The target is alpha-ribazole phosphatase from Polycladomyces, or possibly one domain of it. The site is largely helical, with adjoining loops, and mixes aromatic side chains with charged ones.

Target sequence: MRLIWVRHGETEGNRQGRYVGHWDDPINERGRQQARMVAERLSRERVSAIYTSDLCRAKETASIIAAHHPLVRLTITPLLRECGFGEWEGRTYDEIAANEEIHLRRWYDDPWCVSPPGGECLQEMEQRISRWLEAVAVCYGSGDTLVAVAHAGPIRLFHAKWVKRNPRALWDFSLPHGGVLAVRRSRDGWEEEPWNPS

Starting nanobody (VHH) sequence: QVQLVETGGGLVQPGGSLKLSCAASGSISNIIIMGWYRQAPGKQRELVATMSKKGNTLSEDSVKGRFTISRDNAKNTVYLQMNSLKPEDTAVYYCNALVGPYDPTSYWGQGTQVTVSS

Folding the sequences together gives this model.
Amino acid sequence: MRLIWVRHGETEGNRQGRYVGHWDDPINERGRQQARMVAERLSRERVSAIYTSDLCRAKETASIIAAHHPLVRLTITPLLRECGFGEWEGRTYDEIAANEEIHLRRWYDDPWCVSPPGGECLQEMEQRISRWLEAVAVCYGSGDTLVAVAHAGPIRLFHAKWVKRNPRALWDFSLPHGGVLAVRRSRDGWEEEPWNPS
Amino acid sequence: QVQLVETGGGLVQPGGSLKLSCAASGSISNIIIMGWYRQAPGKQRELVATMSKKGNTLSEDSVKGRFTISRDNAKNTVYLQMNSLKPEDTAVYYCNALVGPYDPTSYWGQGTQVTVSS
């Protein structure tokens, strides 16, 4: 089974440098351009299924992709949501750091166990991403290609947990908006592969 | 892209001192946290000391009072002054810069060896 992760297009909150998790911020015009570009590149793939986070920025990006695959099922799931940022939602680093810099730094040091106030830690996200991976493994096999439209958090978690098998690698990986992480299931887990559709 | 260059490691006797330097270059305006981690043979990499954009520091308990992190903004350089060194401080010391804040990405230096032995 091949899995192509897509990071949603840019939102205005992203452009302004705000924490965008549960806050249902939509993609902006640049985000729509990013979605159109990745959709055109993905139109060359033989896609078996498209999954998307239920947050509108992911759904919009996924709808633009799905327009190139009209016979492919698009499934919306909350299991692919971004990390909940709780009281940090919609705020900048500097706004939060005015009163909570210690908590911010502890979260950056260990997001697996530390959560934003009223938010979610990555261990909680790992559980729901693991459930999604198990569910798709029942339905799809070798020779299938899945597209998953999601967020930086789930994609970084997947890369650190299942590709690198090193939780401390979380911040070593990043994708631009509309960027792609392509992986293939192997006997021993997941392996990153080049993705260069012409 | 951020490039980090560490200097200042070496061999020192117990009770001695070293000063590590890490110079940052490239796209440095978005660095929110810089500092030092270390990895002893057969052990996991661990935090030593970090400094935020505002100059606030966080240190591992075992080095508090012995190690001091500081910076020179004009040179985009962070320093680790290491005093009262012990054999247990022997490790490769890595500079780390966290670029963010909203799309965090860690950058690492090549590491510099610190060896404390008599």

All structures and outcomes here are computed, with each substitution judged from a predicted complex and none measured. Numbering runs sequentially along each chain, not by an antibody scheme.

In the starting design, the binder's CDR3 forms salt bridges from D103 to target R7 and R156, and sets L98 and P104 against target Y108 and W171. CDR1 lies against target Y93, R105 and Y108, while CDR2 hydrogen-bonds to target E101 and R105. The framework adds hydrogen bonds to target D109, R168 and D172.

The first design, M51T + D103E, leaves predicted affinity about the same and is not kept. Binder position 51 only grazes target R105 with either side chain. E103 retains the salt bridge to target R7 but loses the one to R156, so the longer acid appears tolerated without offering an advantage.

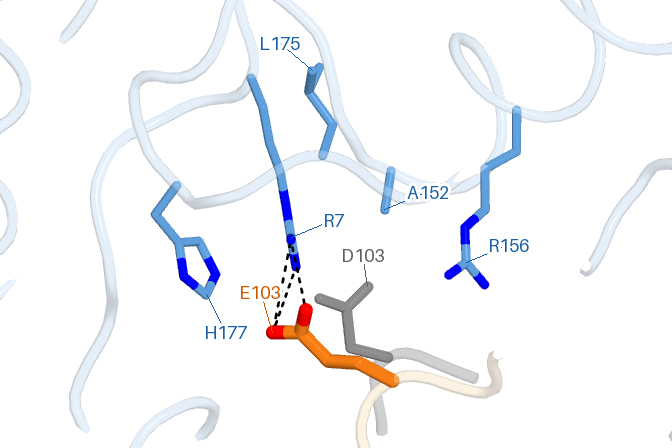
Binder substitution D103E, with the old side chain in gray, the new one in orange, and target residues including R7 and R156 in blue. These views use one predicted model apiece and draw its polar contacts as dashes; the description keeps to bonds found in a majority of the models.

T105I comes out ahead in the prediction and becomes the best design so far. Threonine at this CDR3 position makes only marginal contact with target R156, W171 and S174, whereas isoleucine rests against D172, F173 and S174. The larger, nonpolar side chain probably covers surface that threonine leaves unused.

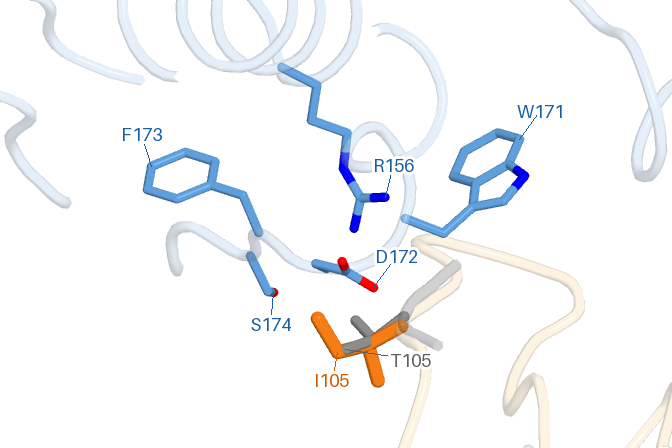
T105I beside target W171, D172, F173 and S174.

With K54R + Y102T, predicted affinity increases, and both substitutions are carried forward. In CDR2, R54 settles against target A97, which lysine only skims. In CDR3, Y102 hydrogen-bonds to target N14 and contacts G17 in the preceding design, while the smaller T102 lies against R18 and Y19. Either change could account for the gain.

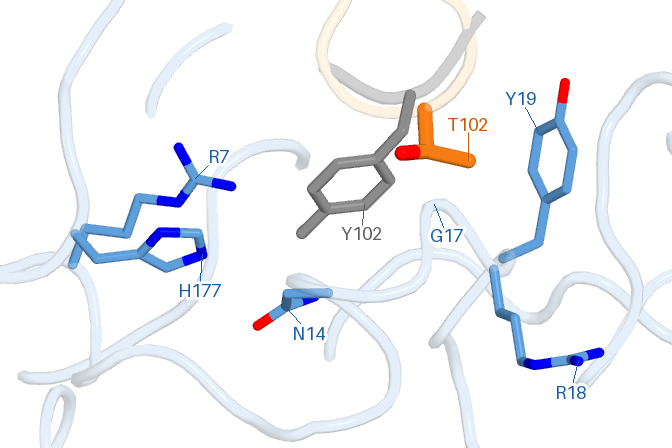
Y102T near target N14, G17, R18 and Y19.

Computed binding goes down with T102D, so threonine stays. The aspartate keeps contact with target Y19, exchanges R18 for F85 and hydrogen-bonds to the backbone of V20. Its CDR3 neighbors also gain contacts, but binder I33, Y37 and T50 lose interactions with target Y108, D109 and R105, respectively. The cost may come from partly burying a charge next to the acidic binder D103, or from a shift across the wider interface.

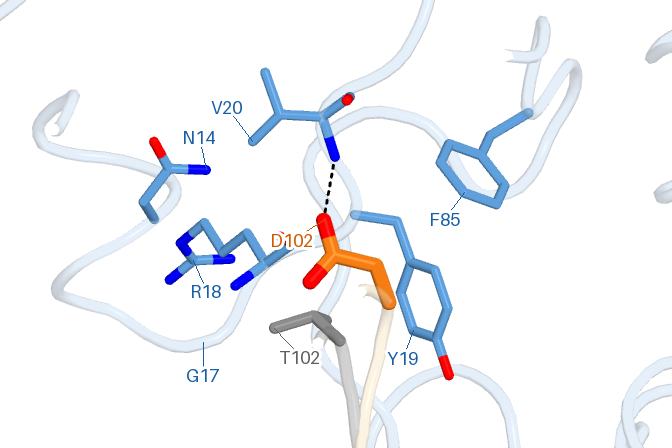
T102D with target R18, Y19, V20 and F85.

I32L, in CDR1, makes no appreciable difference to the prediction and is set aside. Leucine sits against target Y93 and Y108 just as isoleucine does, suggesting that these rings accept either aliphatic shape. New polar contacts elsewhere, from binder Q44 to target R168 and binder R54 to target E101, bring no net benefit.

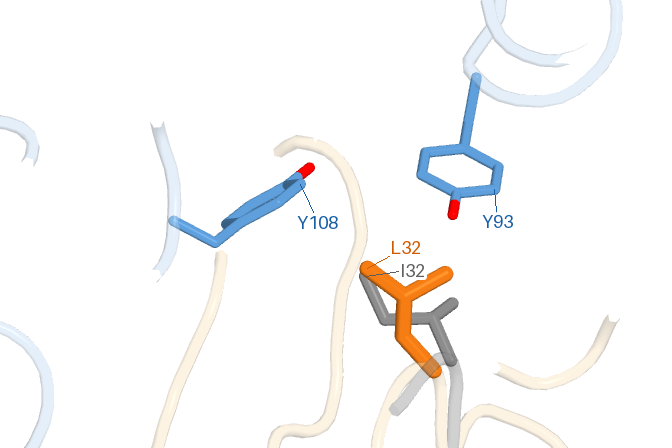
I32L next to target Y93 and Y108.

S52R + T102S comes out far behind the best design so far in the prediction. Beforehand, binder S52 hydrogen-bonds to target E101 and touches R105, while binder T102 meets target R18 and Y19. The variant cannot be placed reliably on the target, so its contacts are unknown. A long, positive arginine could crowd and repel target R105, but its effect cannot be separated from the loss of the threonine methyl group.

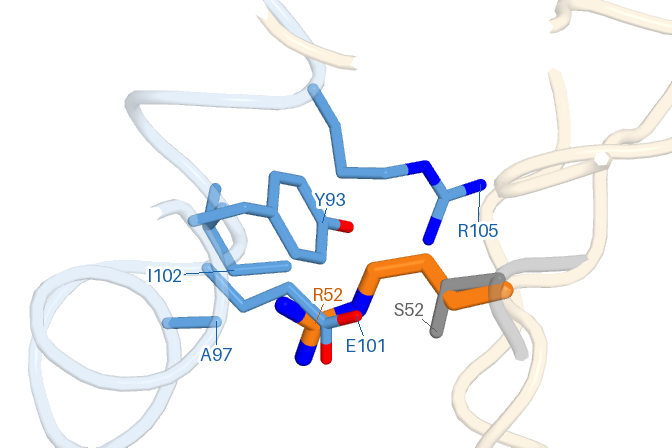
S52R superimposed on the earlier design's pose, with target E101, I102 and R105.

Predicted affinity decreases sharply with P104Y, which is also discarded. The CDR3 proline nestles against target Y108 and W171 and makes a backbone hydrogen bond to R156. With tyrosine, the prediction finds no dependable binding arrangement. The bulky ring probably does not fit here, and removing proline may also loosen the loop's shape.

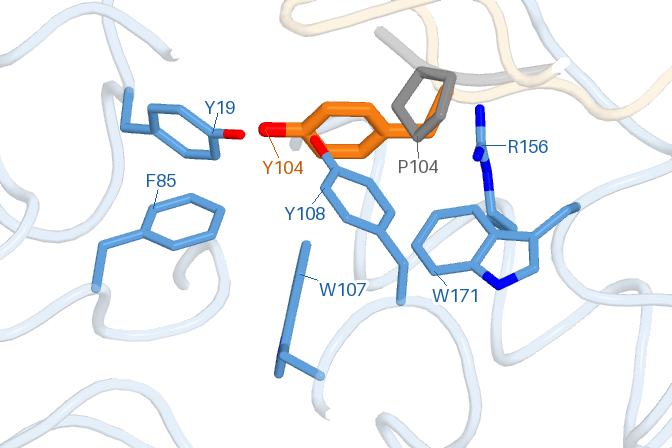
P104Y among target Y108, R156 and W171.

N56S leaves computed binding essentially level, and asparagine is retained. Both residues at this CDR2 position hydrogen-bond to target E101 and make a backbone hydrogen bond to R105. Serine gives up close packing with E101 but adds a hydrogen bond to R105, apparently an even trade.

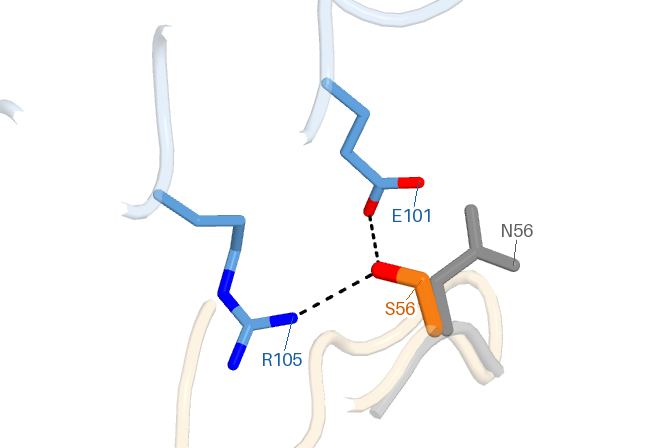
N56S with target E101 and R105.

For I105Y, predicted affinity holds steady, so I105 stays. Tyrosine covers the same target residues, D172, F173 and S174, which suggests that this patch accepts a larger side chain but gains little beyond isoleucine. Elsewhere, binder Q44 picks up target R168, while binder Y37 and T50 lose hydrogen bonds.

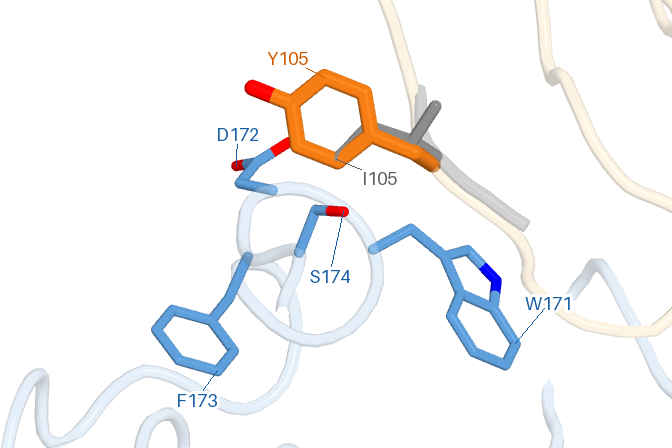
I105Y alongside target D172, F173 and S174.

Computed binding goes up with N56L + P101Y, which becomes the best design so far. L56 gives up target E101 to lie against I102 and R105, keeping its backbone hydrogen bond to R105. Leucine plausibly suits the nonpolar surface offered by an isoleucine and the stem of an arginine. In CDR3, Y101 preserves proline's contact with target Y93 and backbone hydrogen bond to Y108, and adds a backbone hydrogen bond with Y19. The gain belongs to the pair, and it comes despite lost interactions at binder I33, Y37 and T50.

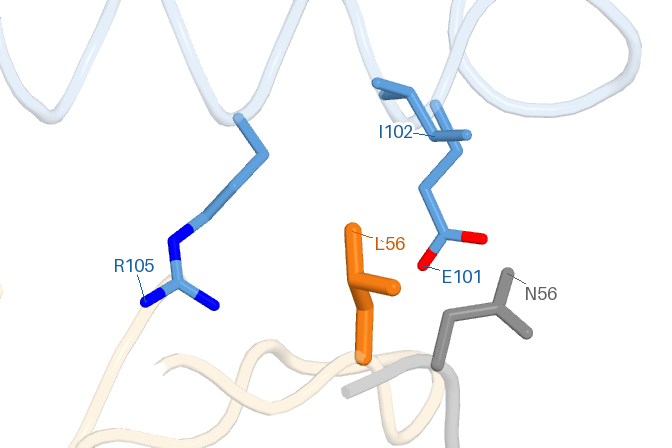
N56L near target E101, I102 and R105.

M34T + Y101A comes out behind in the prediction and is dropped. Position 34, in CDR1, has no consistent contact with the target in either form. A101 still meets target Y93 and Y108 but lacks the hydrogen bond with Y19. A salt bridge from binder K53 to target D94 also disappears, although binder I33 regains target Y108. Removal of the tyrosine is the likelier cause, but an effect of M34T within the nanobody cannot be excluded.

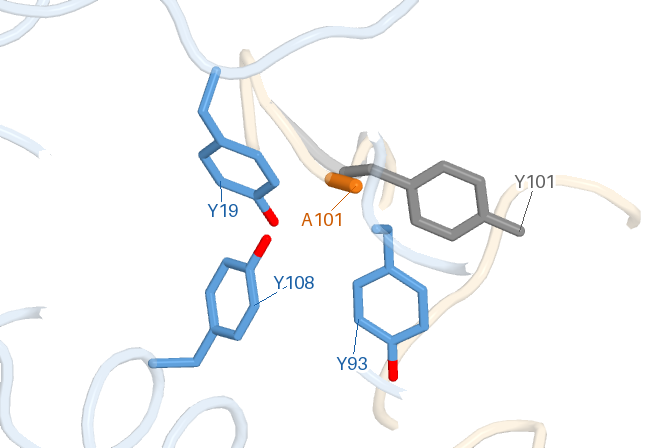
Y101A with target Y19, Y93 and Y108.

L56Y + L98I produces a large decrease in predicted affinity, so both leucines remain. Y56 keeps the contacts with target I102 and R105. In CDR3, however, I98 hardly reaches target Y108 and W171, against which leucine fits closely. Isoleucine branches nearer the backbone and may fill this space poorly, though the tyrosine could contribute to the loss as well.

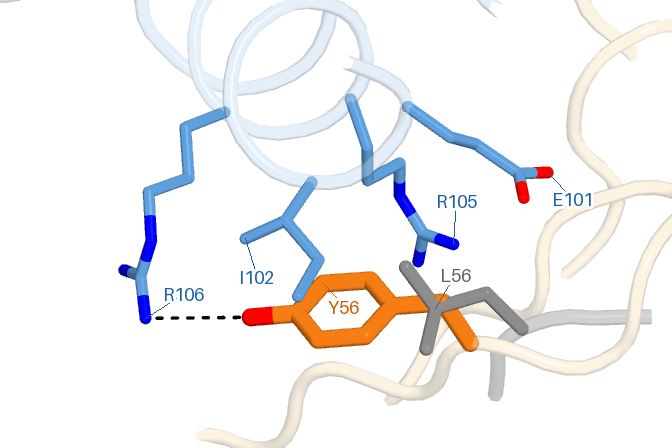
L56Y beside target E101, I102, R105 and R106.

With T50Q + L56Y, computed binding goes down steeply, and neither substitution is kept. In CDR2, Q50 hydrogen-bonds to target D109 in place of R105, and Y56 now only brushes R105. Binder S52 loses its hydrogen bond to target E101, and binder K53 its salt bridge to target D94. Enlarging both side chains may push CDR2 away from this helical surface. L56Y is common to this design and the previous one, which makes it suspect, but neither isolates it.

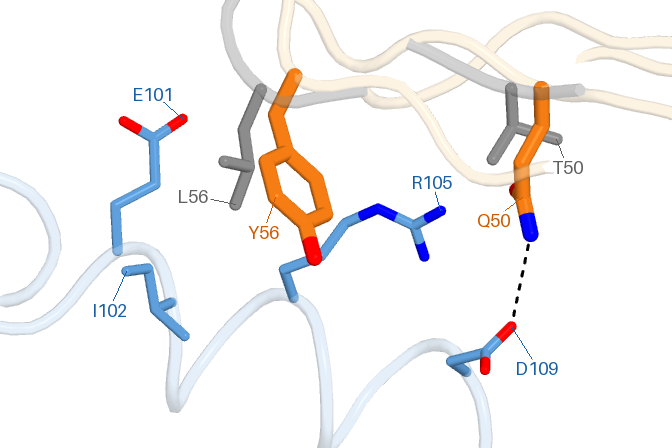
T50Q + L56Y with target E101, I102, R105 and D109.

L58Y falls behind the best design so far in the prediction and is not adopted. This CDR2 leucine sits at the fringe of the interface, in faint contact with target R105 and D109, and tyrosine keeps only the faint contact with R105. So small a change in contacts does not explain the result.

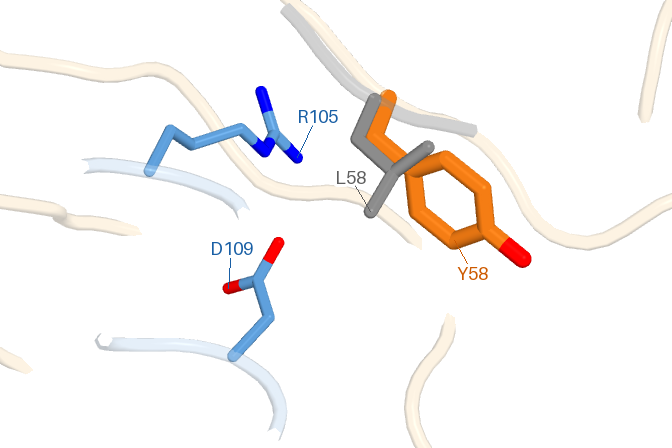
L58Y near target R105 and D109.

Predicted affinity is about unchanged by M34T + S106R, and the pair is not carried forward. T34 again makes no stable contact with the target. In CDR3, R106 lies against target W171 and keeps serine's backbone-to-backbone hydrogen bond with it, an interaction that needs no particular side chain. The result also supports, without proving, the view that Y101A drives the earlier loss with M34T + Y101A.

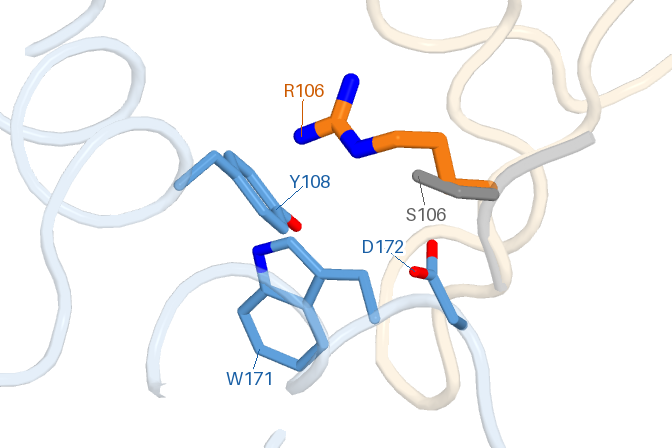
S106R with target Y108, W171 and D172.

The best design overall carries K54R + N56L + P101Y + Y102T + T105I. It comes out far ahead of the starting nanobody in the prediction, and its interface is modelled with confidence.

Final sequence: QVQLVETGGGLVQPGGSLKLSCAASGSISNIIIMGWYRQAPGKQRELVATMSKRGLTLSEDSVKGRFTISRDNAKNTVYLQMNSLKPEDTAVYYCNALVGYTDPISYWGQGTQVTVSS

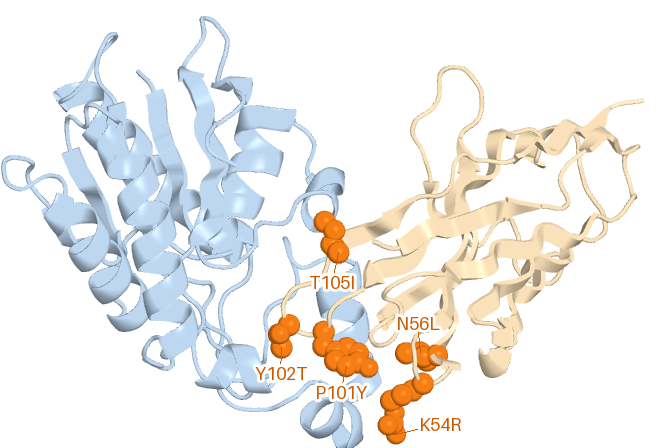
The final complex, with the target in pale blue, the binder in pale orange and the side chains that differ from the start as orange spheres.

The predictions favor a binder whose CDR3 fits closely against target Y108 and W171, using leucine at 98 and proline at 104, with a backbone hydrogen bond from 106 to W171. An acid at binder position 103 pairs with the target's arginines, and aspartate reaches both R7 and R156. The clearest single gain comes from a larger, hydrophobic side chain at 105 over target D172, F173 and S174, where isoleucine and tyrosine do about equally well. Tyrosine at 101 and threonine at 102 are favored near target Y19, although each enters as part of a pair.

Outside CDR3, the predictions accept isoleucine or leucine at binder position 32 against target Y93 and Y108. The favored CDR2 has small hydroxyl residues at 50 and 52 for target R105 and E101, basic residues at 53 and 54 for target D94 and E101, and leucine at 56 beside target I102. The substitutions to avoid on direct evidence are P104Y above all, then T102D and L58Y. Designs that include bulkier residues at 50 or 52, tyrosine at 56, isoleucine at 98 or alanine at 101 also lose predicted affinity, though that evidence comes only from paired substitutions.